The target was the protein component of ribonuclease P from Pseudomonadota, with this sequence: MSSRPGVDQRFLDAYRLRKTDEYSSVFAFRRAFKGRFFIAHYRPNELGTARLGVVIAKKLAKRANVRNLLKRIVREQFRKARPALAHHDLVVRLHVPVKMATRAMINDDVVNLLGRFRE

The starting design was a 71-residue minibinder: QSLREILKEILYEQNKEEFEKYIKEVRENFDADDDDDDDGVKISDAYVAFMLDEKLSEKLDEILEKLGLNQ

A model of the two together, with the target as the first chain:
Amino acid sequence: MSSRPGVDQRFLDAYRLRKTDEYSSVFAFRRAFKGRFFIAHYRPNELGTARLGVVIAKKLAKRANVRNLLKRIVREQFRKARPALAHHDLVVRLHVPVKMATRAMINDDVVNLLGRFRE
Amino acid sequence: QSLREILKEILYEQNKEEFEKYIKEVRENFDADDDDDDDGVKISDAYVAFMLDEKLSEKLDEILEKLGLNQ
């Protein structure tokens, strides 16, 4: 564990998809893994790190605080996993309503989904 | 252009009112990462284009299945 303080697990702007063309590029690649609640669209990149965008349709999570919680869960799990992830641009998108889901169920789905990209 | 893409264009034009309503609903339901730059809400355009293509593909496949033309 002595090398753990040097491992950068922080979620920095460099690890986010921020531009429309970055999102378009991932969607146009037409590759995805489907989880219980989320779908991870992906495209390999040449940037030396995985990057993340999150999309949530309001119809599937109508309350803003719920949507913010979901984004935070996805970001936190991505931050933790990022050093071990294959170098892909990922768009994680909610595709199933969450009103019957617990936080633990959501967290487990995100962990399992990101696990598909571990090298 | 592929036959499939031509058929999707025709499907869109023949059902334009329905698909324009769908586009409006998708755009109104869009919520992306809060840290996104508000660059004229252009990320919603990428999402809308993707969702529209998915919807057209779904309806086209449904039609082809009913006609026995799917592969």

The site on the target spanned a helix carrying Thr20, Tyr23, Ser24, Phe27 and Ala28, and strands that included Val54, Val55, Ile56 and Arg93. Other basic residues lay in the surrounding loops and helices, among them Arg16, Arg18, Lys19, Arg30, Lys58, Lys59 and Arg75.

All structures and binding effects described here came from calculation, with no laboratory measurement. Every change was made in the binder, and each design was compared with the parent sequence, meaning the best one up to that point. The starting design, which had no reliable predicted placement on the target, was the first parent.

## Design 1: Ala46Glu and Glu54Arg

Both changes altered charge in the binder's second helix, where neither old residue had a known partner. The result was a predicted loss. With the placement still uncertain, no contact could explain it.

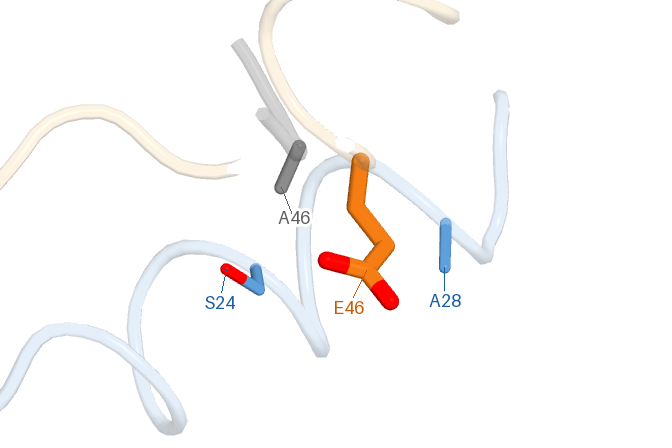
Ala46Glu near target Ser24 and Ala28, with the old binder overlaid on the new pose, the old side chain gray, the new one orange and target residues blue. Each close-up shows one of several predicted models, with close polar atoms joined by dashes; the text counts only contacts that most of the models share.

## Design 2: Asp33Glu and Asp53Tyr

One aspartate, in the binder's long acidic loop, was lengthened, and another, in the second helix, became aromatic. Neither had defined contacts. Predicted binding stayed about level, and the binder remained unplaced.

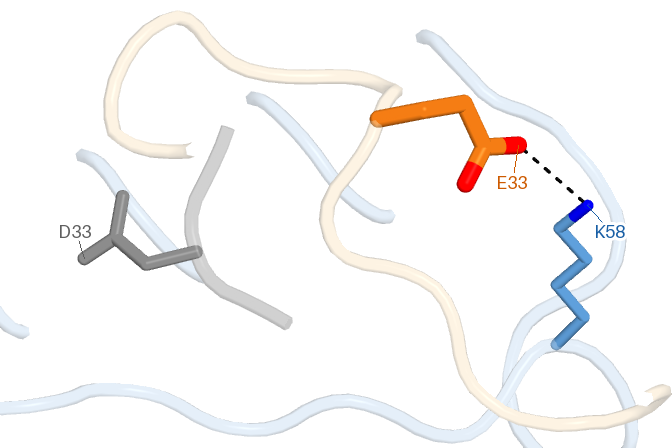
Asp33Glu near target Lys58, with the old binder overlaid on the new pose.

## Design 3: Ile43Trp

Ile43, late in the loop and without an established partner, became a bulky tryptophan. This design underperformed in silico. A larger hydrophobic surface here did not settle the binder onto the target.

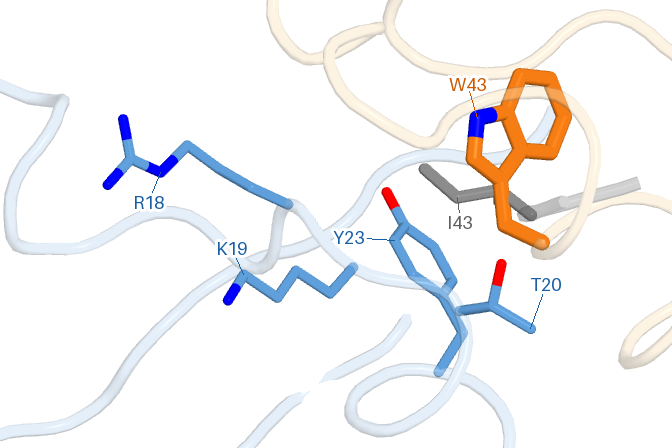
Ile43Trp with target Arg18, Lys19, Thr20 and Tyr23.

## Design 4: Ala32Leu and Phe50Leu

Leucine enlarged a loop alanine and replaced an aromatic ring in the second helix, both at positions with unknown contacts. The design was predicted to bind about as well as the parent sequence, and its position stayed unresolved.

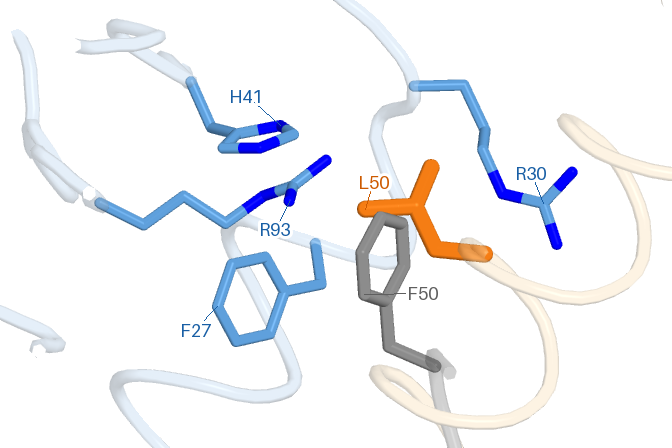
Phe50Leu with target Phe27, Arg30, His41 and Arg93.

## Design 5: Asn29Glu and Ile43Tyr

These changes added a negative charge at the end of the first helix and a ring in the loop, again with no old contacts to go on. There was little predicted difference, and no dependable binding mode emerged.

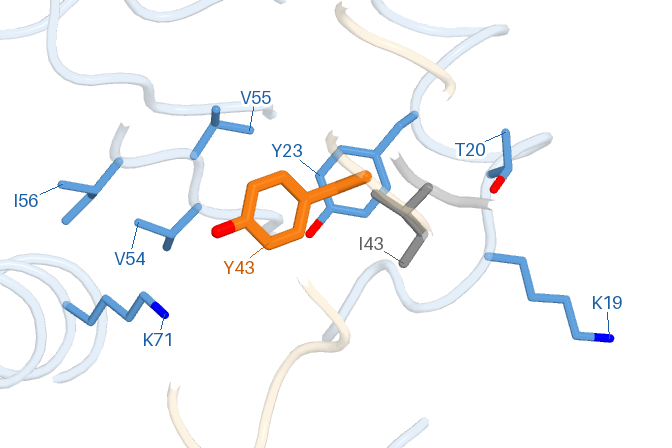
Ile43Tyr with target residues including Lys19, Thr20, Tyr23 and Val55.

## Design 6: Glu28Leu and Ile43Val

Glu28 in the first helix became hydrophobic, and Ile43 was shortened by one carbon. Neither had an assigned partner. The design matched the parent sequence in silico, with its placement still in doubt.

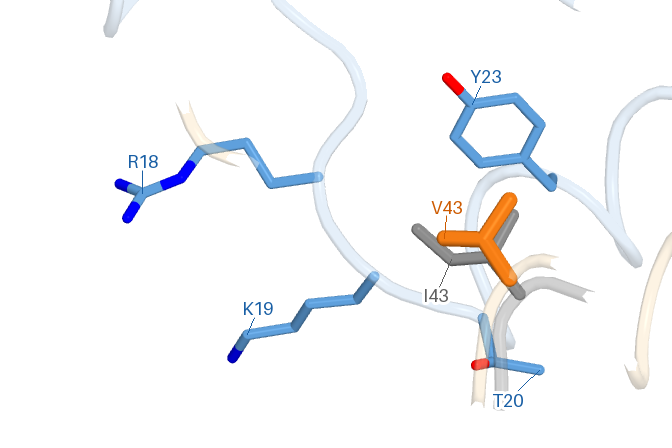
Ile43Val with target Arg18, Lys19, Thr20 and Tyr23.

## Design 7: Asp35Asn and Ala46Leu

The loop gave up a negative charge and the second helix gained bulk, at positions whose contacts were undefined. Together the changes were predicted to diminish binding. Losing an acid may have been costly against so basic a target, but without a trustworthy model neither change could be blamed.

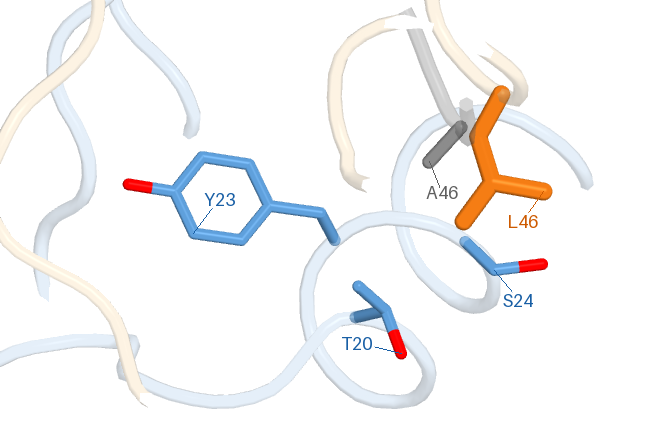
Ala46Leu with target Thr20, Tyr23 and Ser24.

## Design 8: Ile43Ala and Phe50Val

Two hydrophobic residues, one in the loop and one in the second helix, were trimmed, neither with known contacts. The design was predicted to bind worse and gave no clear arrangement to interpret. The starting design remained the parent sequence.

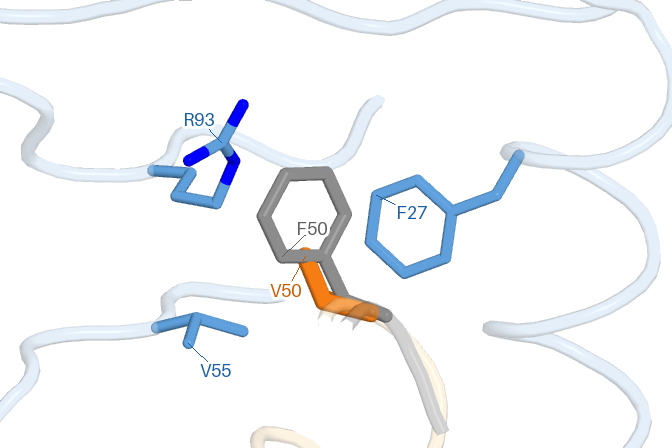
Phe50Val with target Phe27, Val55 and Arg93, with the old binder overlaid on the new pose.

## Design 9: Asp31Val and Phe50Val

Valine replaced both an aspartate early in the loop and the phenylalanine in the second helix, neither of which had a defined partner. This brought a large predicted gain, and the design became the parent sequence.

The binder now had a well-defined position. Its Val31 formed a backbone-to-backbone hydrogen bond with target Ile56 and rested against target Lys58, while its Val50 lay against target Phe27 and Arg30. Valine branches close to the backbone and favors extended conformations, so it plausibly helped the loop pair with the target's strand. Phe50Val had also appeared in design 8, which suggested that Asp31Val mattered, but neither change was tested alone.

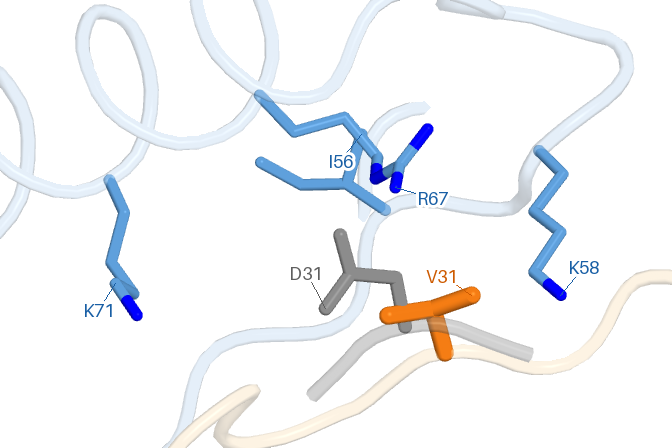
Asp31Val with target Ile56, Lys58, Arg67 and Lys71.

## Design 10: Asp33Glu

Binder Asp33, which only grazed target Arg16, Tyr23, Val54 and Arg75, was lengthened with its charge intact. A predicted loss followed. The glutamate held no consistent contact with the target, suggesting that, in this arrangement, the length of the acid mattered as well as its charge.

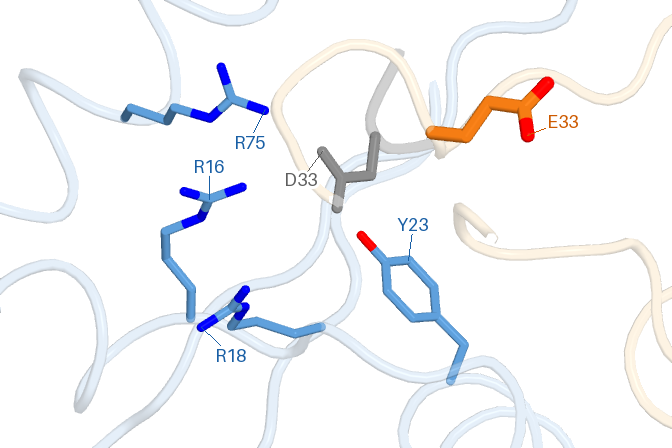
Asp33Glu with target Arg16, Arg18, Tyr23 and Arg75.

## Design 11: Glu25Asp and Ala32Val

In the binder's first helix, Glu25 had leaned on target Lys59 and formed a salt bridge with it. In the loop, Ala32 had sat against target Tyr23. Shortening the former and enlarging the latter was predicted to diminish binding sharply.

Asp25 made no lasting contact, and Val32 met target Lys58 instead. Binder Val31 lost its backbone bond to target Ile56, while binder Phe30 and Val41 came away from target Val55 and Lys19, respectively. Valine may have been too large beside the tyrosine and displaced the loop, though the shorter acid could also have contributed.

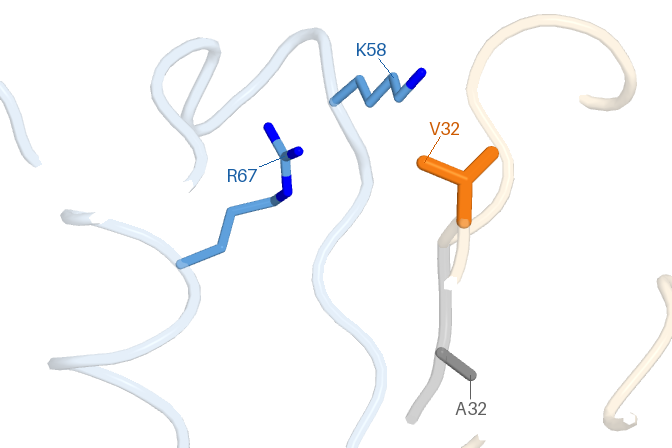
Ala32Val with target Lys58 and Arg67, with the old binder overlaid on the new pose.

## Design 12: Ile43Pro

Ile43, which just brushed target Thr20, became proline. The design outperformed the parent sequence in silico and took its place.

Pro43 itself had no persistent target contact. Elsewhere, binder Glu28 gained a backbone hydrogen bond to target Lys58, and binder Ser44 settled against target Ser24. The binder's Glu25 lost its salt bridge to target Lys59, and its Tyr47 left target Arg93. Proline restricts backbone rotation, so it probably acted by shaping the loop ahead of the second helix, something the earlier substitutions here could not do in the same way.

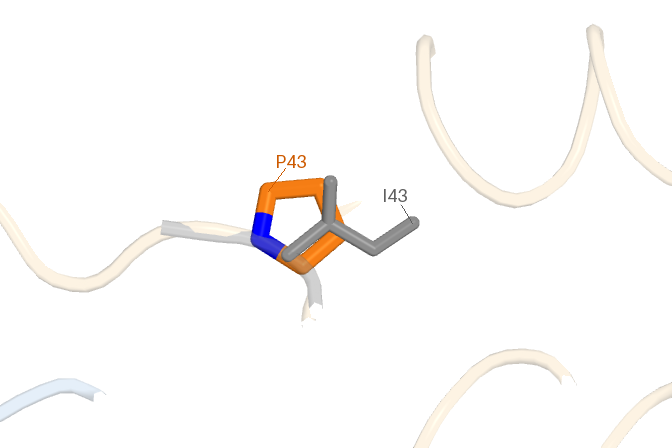
Ile43Pro, with no target residue near enough to be drawn.

## Design 13: Gln14Glu

Gln14, in the first helix and clear of the target, was made acidic. Predicted binding was essentially unchanged. Glu14 also found no partner, so the charge was probably too remote to help.

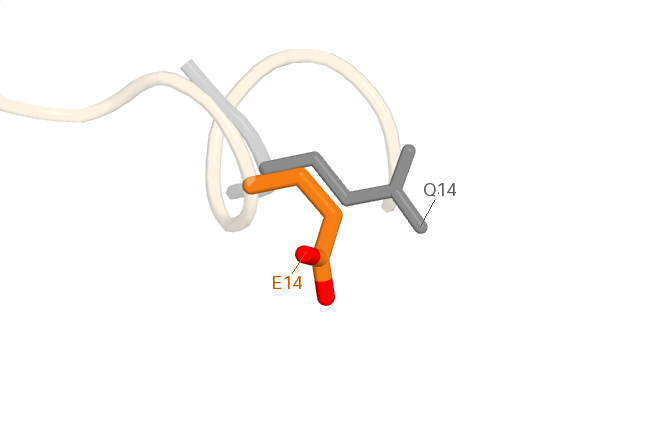
Gln14Glu, with no target residue within drawing range.

## Design 14: Leu7Met

Leu7, another first-helix residue away from the interface, became the more flexible methionine. The outcome was neither a predicted gain nor a loss. Met7 stayed off the target. The salt bridge from binder Glu25 to target Lys59 returned without evident benefit, suggesting that it was of minor importance.

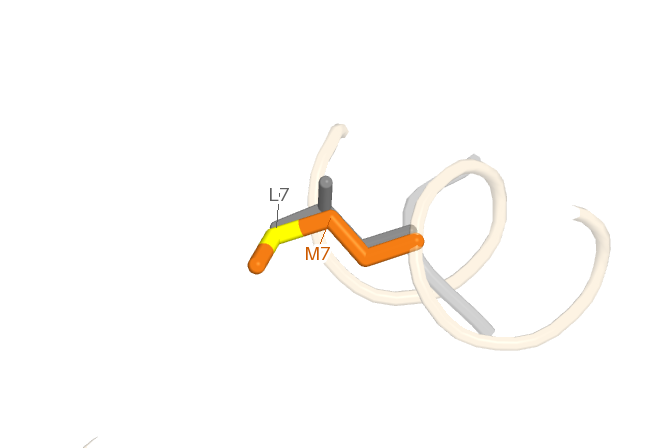
Leu7Met, with no target residue close enough to show.

## Design 15: Phe30Tyr

Binder Phe30, at the start of the loop, lay against target Val55. With a hydroxyl added to its ring, the design was predicted to bind worse. Tyr30 kept that contact, but binder Glu28 lost its backbone hydrogen bond to target Lys58. The polar group may have fitted poorly on this hydrophobic patch and nudged the neighboring backbone.

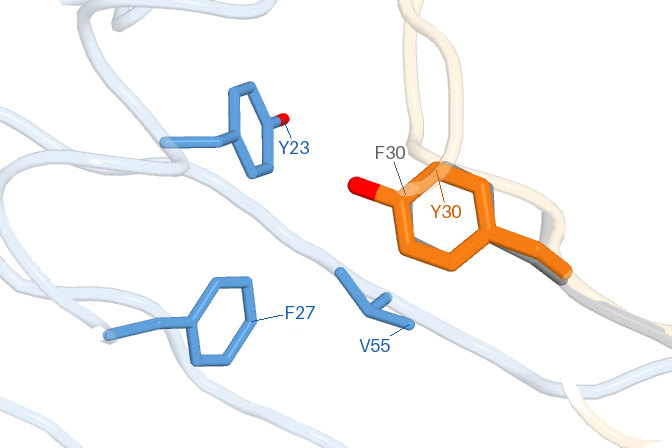
Phe30Tyr with target Tyr23, Phe27 and Val55.

## Design 16: Val31Gln and Val41Trp

In the loop, Val31 had bonded to the backbone of target Ile56 and touched target Lys58, while Val41 had nestled against target Lys19 and Tyr23. Replacing them with glutamine and tryptophan gave a large predicted loss.

The binder shifted. Gln31 had no stable contact, and Trp41 lay on target Tyr23 and Val55. Binder Ser44 gained a hydrogen bond to target Ser24, but binder Glu28 and Asn29 both lost their hold on target Lys58. Either a weaker strand preference at 31 or crowding at 41 could have undone the backbone pairing.

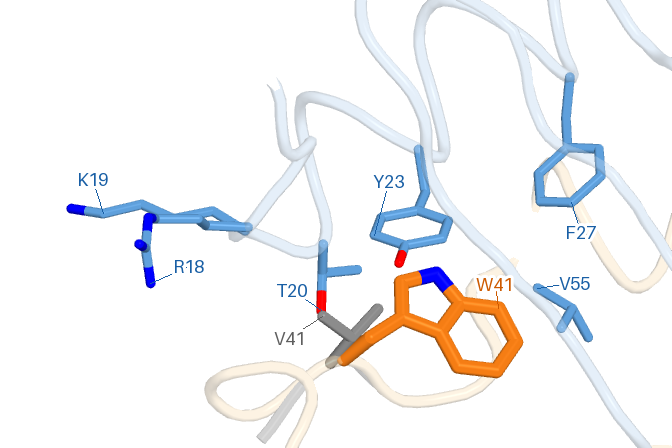
Val41Trp with target residues including Lys19, Tyr23, Phe27 and Val55.

## Design 17: Val41Ser

Binder Val41, resting on target Lys19 and Tyr23, was changed alone to a small polar residue. The design underperformed badly in silico and could no longer be placed reliably. Valine had probably anchored the loop against the tyrosine ring and the lysine's hydrocarbon stem, a role for which serine was too small and polar.

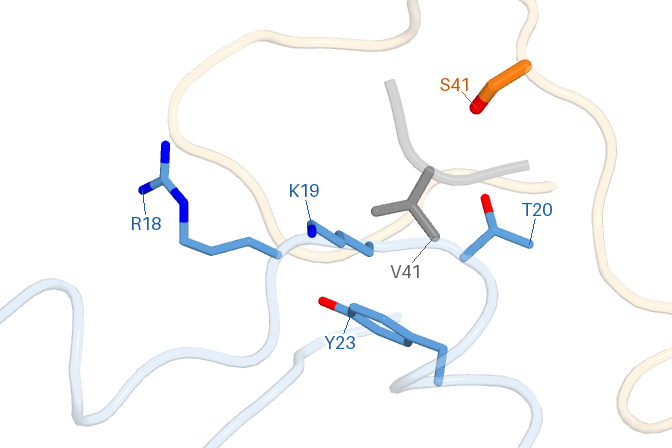
Val41Ser with target Arg18, Lys19, Thr20 and Tyr23, with the variant overlaid on the earlier design's pose.

## Design 18: Gly40Asp and Ala46Phe

Loop residue Gly40 had skimmed target Thr20, and Ala46 in the second helix had fitted against target Ser24, Phe27 and Ala28. Enlarging both was predicted to diminish binding.

Asp40 still only skimmed Thr20, and Phe46 kept Phe27 and Ala28 but not Ser24. Binder Ser44 also left target Ser24, and binder Glu28 lost its bond to target Lys58, although the Glu25 salt bridge reappeared. The ring may have pushed the helices apart, or losing glycine may have strained the loop.

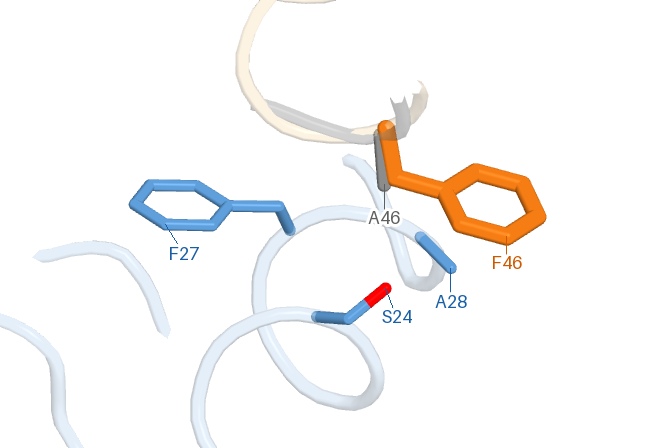
Ala46Phe with target Ser24, Phe27 and Ala28.

## What this target wants from a binder

Design 12 was the best overall, carrying Asp31Val, Ile43Pro and Phe50Val. It was predicted to bind far better than the starting design, through a confidently modelled interface.

Its sequence was: QSLREILKEILYEQNKEEFEKYIKEVRENFVADDDDDDDGVKPSDAYVAVMLDEKLSEKLDEILEKLGLNQ

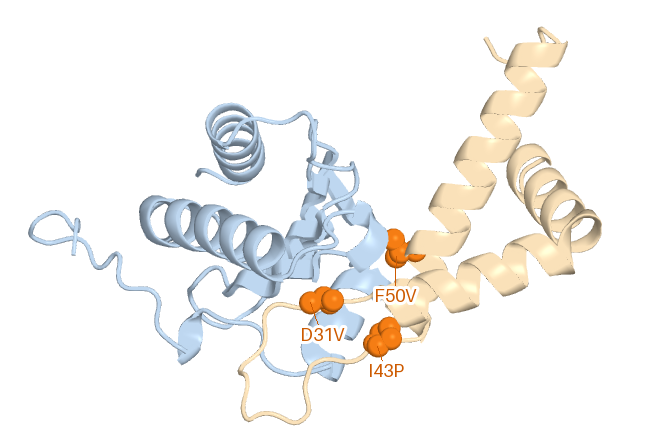
The final complex, with the target pale blue, the binder pale orange and side chains that differ from the start as orange spheres.

The predictions favored a binder segment running along the target's strand and adjoining loop, with backbone hydrogen bonds from binder Asn29, Val31 and Asp33 to target Lys58, Ile56 and Val54, respectively. Valine suited position 31, with phenylalanine at 30 against target Val55 and a small alanine at 32 against target Tyr23.

On the target's helix, they favored compact hydrophobic side chains: binder Val41 on Lys19 and Tyr23, Ala46 on Ser24, Phe27 and Ala28, and Val50 on Phe27. Binder Tyr47 covered target Phe27 and Val55, and proline at 43 appeared to help through backbone shape. Acids met the surrounding arginines in the final model, with binder Asp33, Asp35, Asp38 and Glu54 bridging to target Arg75, Arg16, Arg18 and Arg93, respectively. Of these, only position 33 was tested alone, and aspartate was preferred to glutamate.

The predictions argued against serine at 41 and tyrosine at 30. Less certainly, because the changes came in pairs, they disfavored glutamine at 31 and extra bulk at 32, 41 or 46 in this binding mode. Changes at the remote positions 7 and 14 offered no predicted benefit.